The target is a DUF3887 domain-containing protein from Pseudotabrizicola.

Target sequence: MRLSLATLALCALPFSALADQVSDKLQSALDAYAKGDLKTATLDIAMASGALAMEKQARIVALLPEAPEGWTRSVNDDYTANLAMAGGGAGTEATYTDAGGNTMTVTITADSPMMMGMAGMFLNEQMLAMMGKLVEVPGAKLLEQDNSLTGLIDQRLMVTISGLPVEQMMPLVQQIDFEKLASFDAAS

Starting minibinder: NALRRAQRYLRRFQRLLRRFQETDFPPDEERRVLRELARLFRRFKRAFRDPAIGDPDGRDDDR

Predicted complex (target, then binder):
Amino acid sequence: MRLSLATLALCALPFSALADQVSDKLQSALDAYAKGDLKTATLDIAMASGALAMEKQARIVALLPEAPEGWTRSVNDDYTANLAMAGGGAGTEATYTDAGGNTMTVTITADSPMMMGMAGMFLNEQMLAMMGKLVEVPGAKLLEQDNSLTGLIDQRLMVTISGLPVEQMMPLVQQIDFEKLASFDAAS
Amino acid sequence: NALRRAQRYLRRFQRLLRRFQETDFPPDEERRVLRELARLFRRFKRAFRDPAIGDPDGRDDDR
């Protein structure tokens, strides 16, 4: 009984402490700027931006489908850090593996300048339909190319599901709540 | 090198997309351009998901 109460309190404390990290760096940046310390202010802003991207990643990960029965899921915890090297953004990559070793991967990338450089083709449905087969699901239109489904959500998230024939991936794809994903970083 | 490949495909895609938007191609050439845009998009996705981890491995450059 006491261990259960202590466990609840511990979960609440770590979660609350993480929520303040962005505010701490923003306040530090304001303090440095007020002193005319532009070098420190610049570093603090970059650190605040990185912390925001990690919070965005956590929200995106929470929207990933759970592994289907008989499958395992492996999440790439370094995905957003790797995006920083590619010019920024936030996202995740999850690999789902069945008992036979067959895999499919879900990649969700928000606000990546490189990925958005490709987004122009998604603004024209006629162009998309000429580039491949369109697959409609609730909240998304996905371009099918080979064993891959790709969609642009909220004009800023690129979602790719790939690795298996589309028919085999569709049960997982239908577990994705594209409407929640579209508003993943909005206030609620 | 995976990042370098992805950037190369992105640049090629953006140049060709701009040409497509600025040029009124005959129908058969339009289809060829759209097919090439689709190919560049597929290659970008593969390169973007295949990050180099300390030992880059380019599909088209290392031989």

Every structure and binding outcome here is a computed prediction rather than a measurement.

## Candidate 1

Changing F to Y at position 20 and K to M at position 45 makes computed binding go up, and this candidate becomes the incumbent. On the binder's first helix, Y20 reaches target M127, whereas F20 had no stable partner. On the second, K45's hydrogen bonds to target Q145, S148 and T150 give way to M45 resting against target M115. Both changes add nonpolar contact with a methionine, and either could account for the gain.

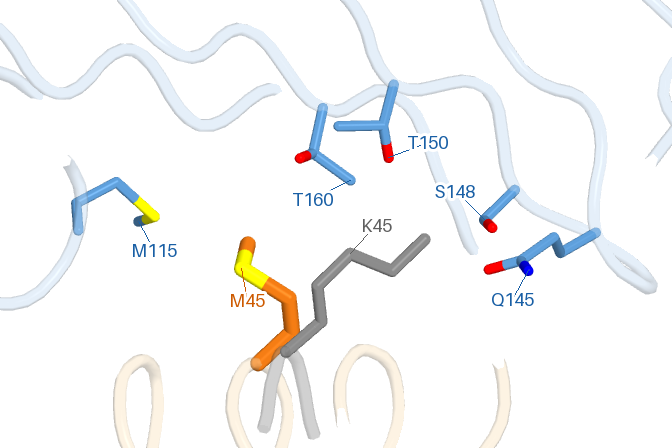
K to M at position 45, with the old side chain gray, the new one orange, and target M115, Q145, S148, T150 and T160 blue. These views use one predicted model apiece and draw its polar contacts as dashes; the discussion ignores those that don't recur across predictions.

## Candidate 2

With L to N at position 34 and F to W at position 44, the candidate scores far below the incumbent. No reliable binding arrangement emerges. In the incumbent's second helix, L34 lies against target M127, M130 and M131, and F44 against M114, M115 and M118. A polar amide may suit the first cluster poorly, or tryptophan may crowd the second.

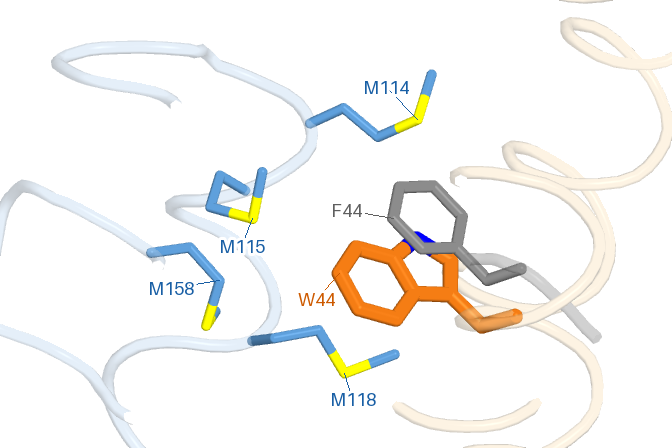
F to W at position 44, beside target M114, M115, M118 and M158.

## Candidate 3

F to I at position 44 comes with M to N at position 45, and computed binding goes down. Of the target methionines around F44, isoleucine keeps only M118. Binder N45 leaves target M115 and hydrogen-bonds to T150 and T160 instead. The new polar contacts apparently do not repay the lost hydrophobic packing.

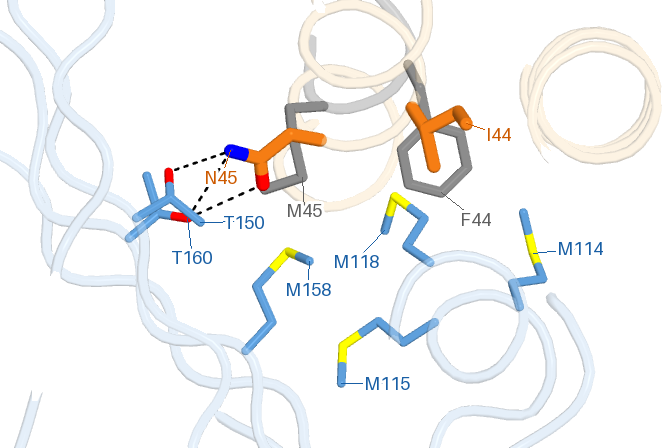
F to I at position 44 and M to N at position 45, near target M114, M115, M118, T150 and T160.

## Candidate 4

Carrying Y to H at position 20 and G to P at position 54, this candidate is expected to be a weaker binder. H20 still meets target M127, while the proline, in a loop, loses glycine's faint contact with target N82 and M85. Binder L17 and L34 also slip off target G120 and M131, respectively. The smaller ring or the stiffer loop could be responsible.

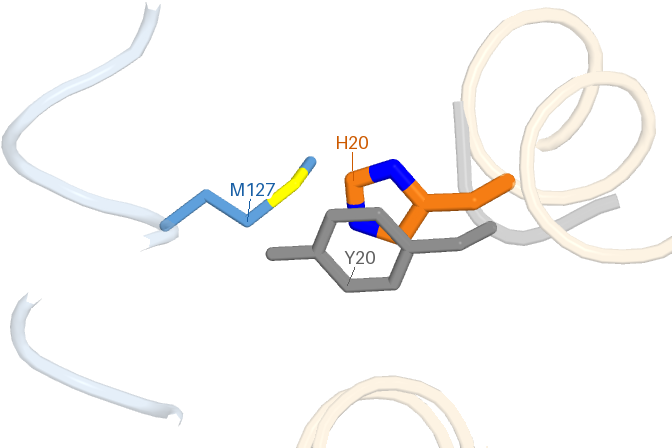
Y to H at position 20, next to target M127.

## Candidate 5

In the first helix, L to A at position 3 and F to I at position 13 together score below the incumbent. L3 sat against target A86 and M114, but alanine only grazes M85 and M114. I13 keeps target M118 and loses M121. Both side chains shrink, probably leaving this nonpolar surface less well covered.

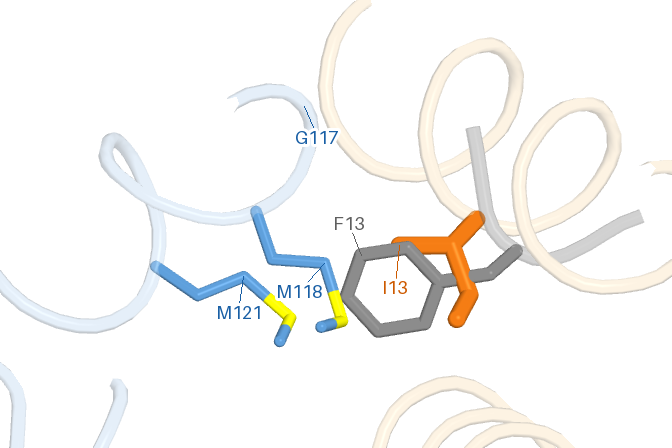
F to I at position 13, with target G117, M118 and M121.

## Candidate 6

R to Y at position 19 and Q to E at position 21 leave computed binding about level, so the incumbent stays. Neither first-helix position engages the target consistently before or after, which likely explains why the shift in charge matters so little.

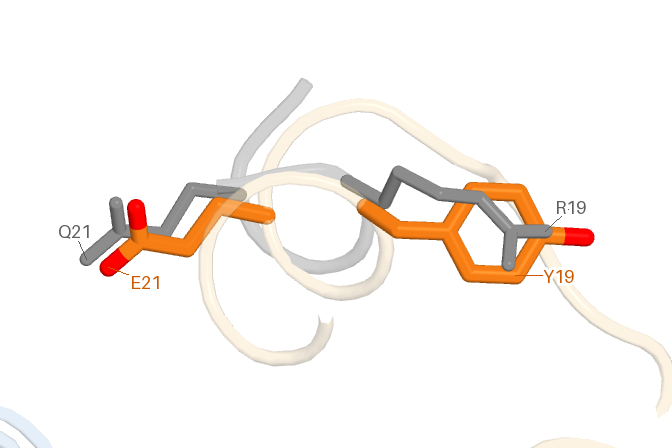
R to Y at position 19 and Q to E at position 21, with no target residue near enough to draw.

## Candidate 7

The pairing of R to H at position 49 with I to T at position 53 scores above the incumbent and replaces it. Late in the second helix, R49 made a salt bridge to target E93 and hydrogen bonds to T107 and S162. H49 instead lies against target Y79 and T107, hydrogen-bonding to both. T53 gives up isoleucine's marginal contact with target N82 and A86. A compact polar ring plausibly suits the tyrosine and threonine, although the two changes are not tested separately.

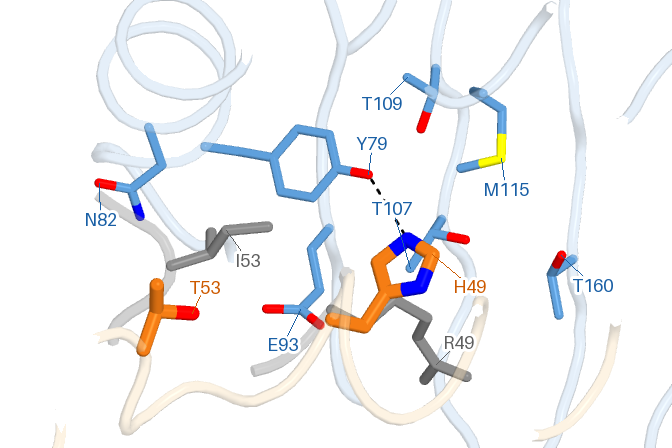
R to H at position 49 and I to T at position 53, near target Y79, N82, E93 and T107.

## Candidate 8

After F to D at position 41 and F to G at position 44, computed binding goes down sharply. The binder can no longer be placed with confidence. F41 had covered target M118, M121, F122 and T150, and F44 the adjoining methionines. Removing both rings probably hollows out the interface, and glycine may also loosen the helix.

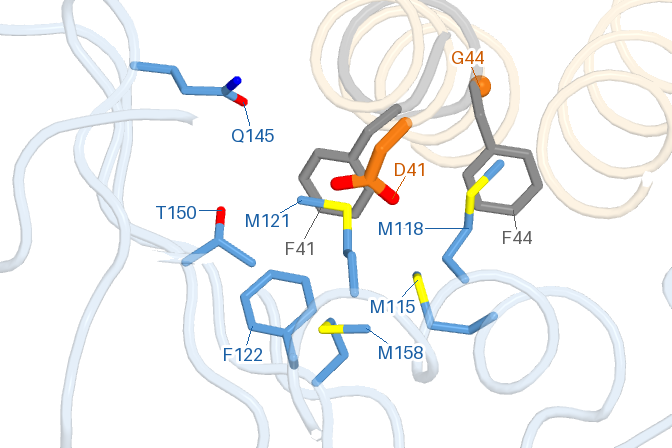
F to D at position 41 and F to G at position 44, laid onto the incumbent's pose beside target M115, M118, M121 and F122.

## Candidate 9

F to I at position 48 and H to N at position 49 give what is expected to be a much weaker binder. I48 retains target M114 and M115 but misses L83. N49 loses histidine's hydrogen bonds and merely brushes target E93 and T107. This end of the second helix seems to benefit from the reach of its rings.

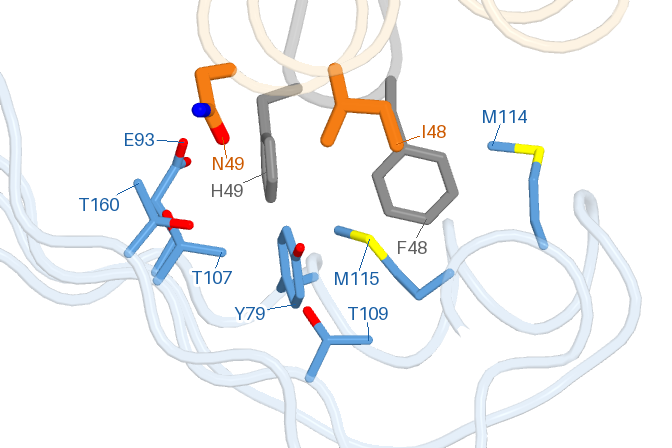
F to I at position 48 and H to N at position 49, with target Y79, E93, T107, M114 and M115.

## Candidate 10

This candidate has L to M at position 10 and F to V at position 48, and it scores far below the incumbent. M10 keeps leucine's target partners, M114, G117 and M118. V48 holds only target M115, losing L83 and M114, and neighboring binder H49 stops resting against target Y79. Suspicion again falls on a smaller residue at position 48.

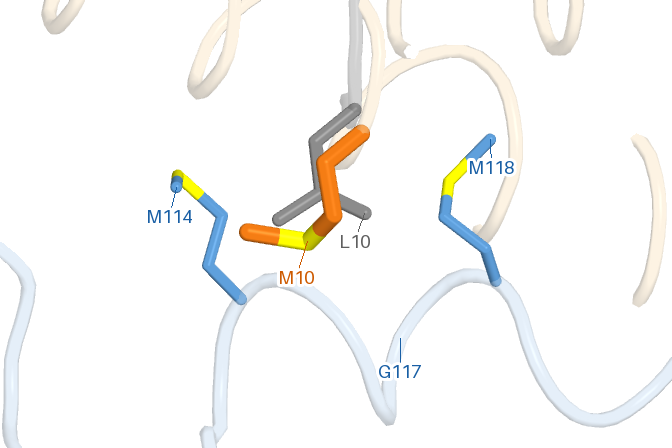
L to M at position 10, beside target M114, G117 and M118.

## Candidate 11

With F to I at position 13 and H to Q at position 49, computed binding goes down steeply. Here I13 keeps both target M118 and M121, though binder L10 loses M118. Q49 touches target T107 and hydrogen-bonds to T160 but leaves Y79. The drop is larger than in candidate 5, which also carried I13, hinting that losing the histidine contributes.

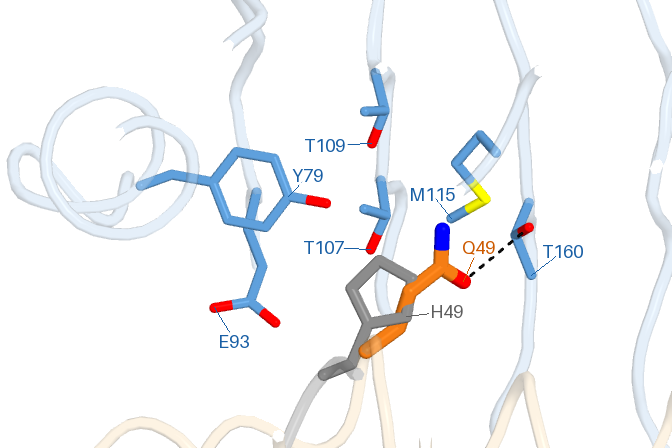
H to Q at position 49, near target Y79, E93, T107 and T160.

## Candidate 12

F to Y at position 41 and P to V at position 51 yield a candidate expected to be a stronger binder, and both carry forward. Y41 keeps target M118, M121 and F122 while exchanging T150 for M131. V51 lightly touches target N82 and A86, where proline had no lasting contact. Elsewhere, binder H49 gains a hydrogen bond to target E93, and binder R42 loses its salt bridge to target D146. Tyrosine preserves the aromatic packing and removing proline may relax the helix end, but their shares are unresolved.

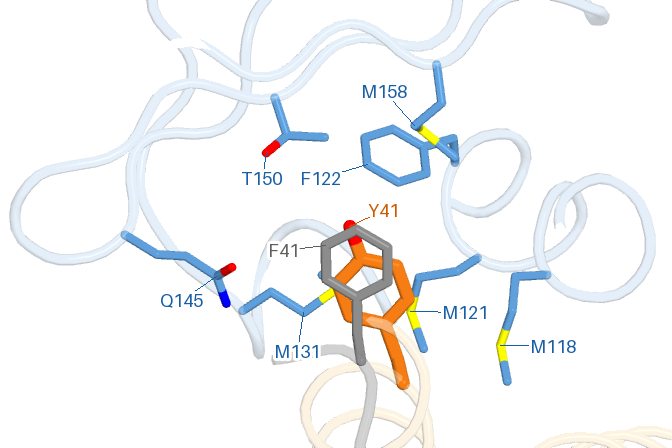
F to Y at position 41, among target M118, M121, F122, M131 and T150.

## Candidate 13

Next come L to F at position 17 and A to D at position 38; computed binding goes up, giving a new incumbent. Where L17 touched only target M127, the broader F17 also spans G120 and M121. D38 keeps alanine's contact with target M131 and hydrogen-bonds to Q145, while binder R42 recovers its salt bridge to target D146. Both fuller nonpolar coverage and a better matched polar edge may help.

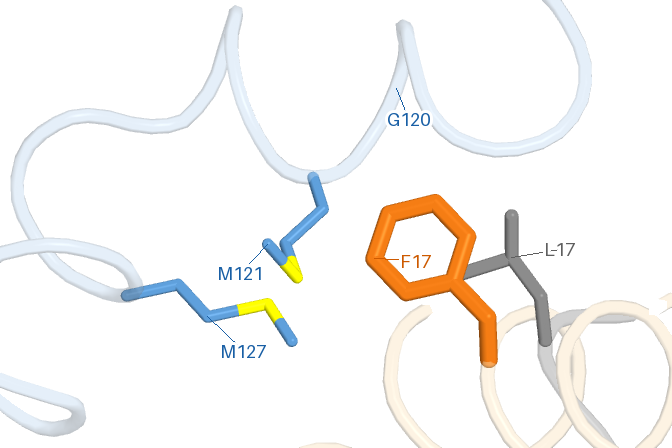
L to F at position 17, with target G120, M121 and M127.

## Candidate 14

Combining Q to E at position 21 with R to F at position 43 scores about even with the incumbent, and neither is kept. Old and new residues alike lack a persistent target partner. An extra aromatic ring seems to offer nothing where it does not meet the target.

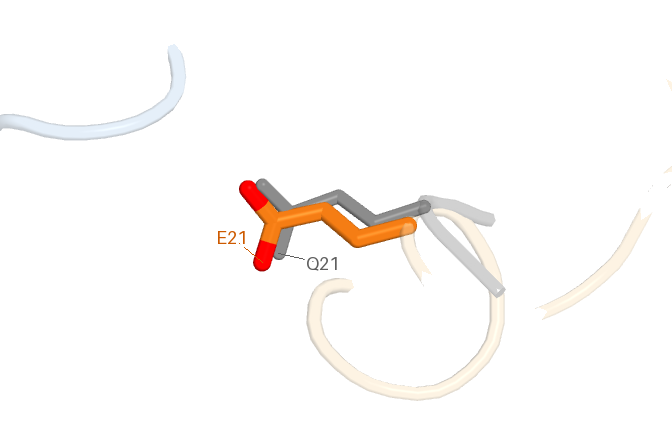
Q to E at position 21, with no target residue close enough to show.

## Candidate 15

Q to M at position 7 and D to L at position 38 send computed binding down. M7 touches target M114 just as glutamine did. L38 still meets target M131, but its side chain cannot hydrogen-bond to Q145. Binder R42 picks up a hydrogen bond to Q145 yet loses its salt bridge to target D146. This edge appears to favor polar pairing over added hydrophobic bulk.

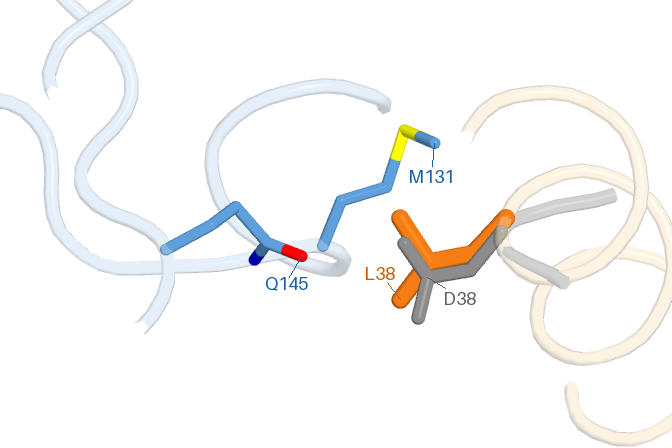
D to L at position 38, beside target M131 and Q145.

## Candidate 16

With F to L at position 25 and L to V at position 34, computed binding is essentially unchanged and the incumbent stands. Loop position 25 has no regular target contact either way. V34 still reaches target M127 and M130, so a somewhat smaller hydrophobic residue seems sufficient there.

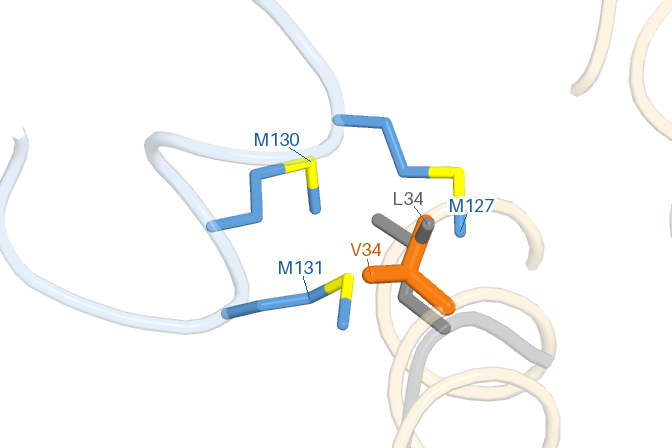
L to V at position 34, near target M127, M130 and M131.

## Candidate 17

Q to E at position 21, now with D to N at position 55, is expected to bind about as well as the incumbent, which remains. Neither the helix position nor the loop position holds on to the target in either form, consistent with the flat result.

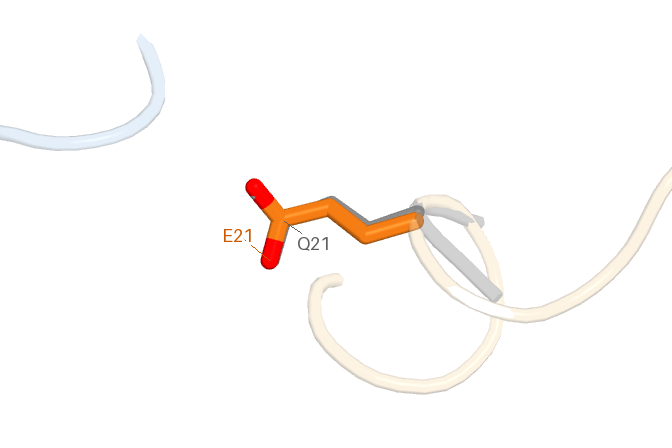
Q to E at position 21, with no target residue within drawing range.

## Candidate 18

A candidate bearing L to A at position 34 and Y to D at position 41 scores below the incumbent. A34 maintains contact with target M127 and M130. D41 stays beside target M118 and M121 but loses F122, and binder F17 comes off target M127. A carboxylate replacing a ring in nonpolar surroundings is the likelier cost, though alanine may contribute.

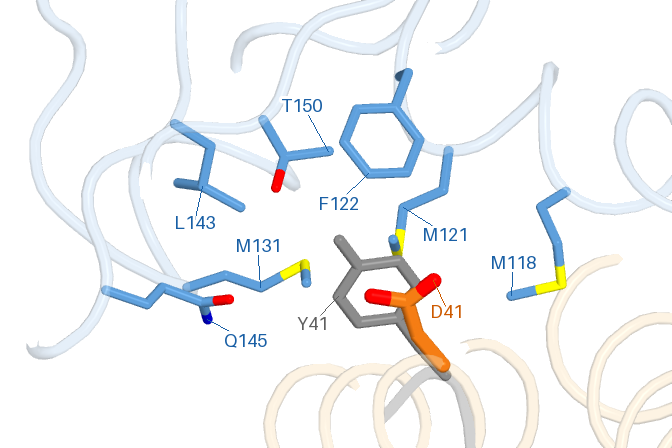
Y to D at position 41, among target M118, M121, F122 and M131.

## What the target favors

The best design is candidate 13, which scores far above the start and has a confidently predicted interface. It accumulates Y20 and M45, H49 and T53, Y41 and V51, and F17 and D38.

Final sequence: NALRRAQRYLRRFQRLFRRYQETDFPPDEERRVLRELDRLYRRFMRAFHDVATGDPDGRDDDR

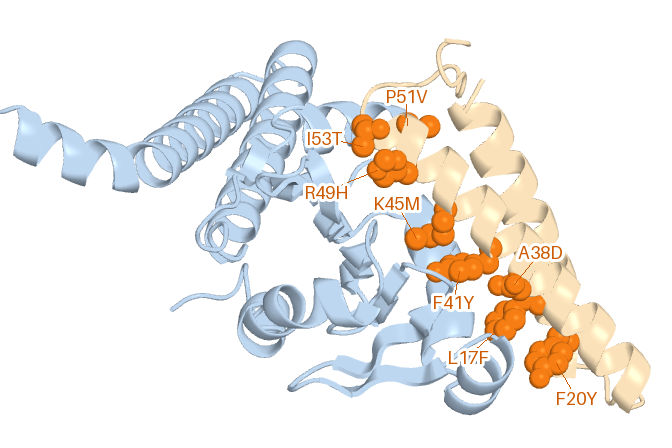
The final complex, with the target pale blue, the binder pale orange, and side chains that differ from the start as orange spheres.

The predictions favor two helices covering the target's methionine-rich surface with aromatic and other nonpolar side chains. At the center, binder Y41, F44 and F48 span target L83, M114, M115, M118, M121 and F122, with binder M45 alongside. The first helix extends that cover through L3, L10, F13, F17 and Y20. Binder position 34 accepts leucine or valine against target M127 and M130.

At the edges, the predictions favor polar partners: binder D38 with target Q145, binder R42 with target D146, and binder H49, which in the final model hydrogen-bonds to target E93. Binder positions 19, 21, 25, 43 and 55 appear tolerant of the changes tried.

Because changes come in pairs, individual preferences remain inferences. Still, the predictions argue against replacing the rings at binder positions 13, 41, 44 and 48 with smaller residues, putting aspartate at 41, or exchanging H49 for an amide side chain. Nor is extra bulk a general remedy, since the candidates carrying W44 or L38 also lose computed binding.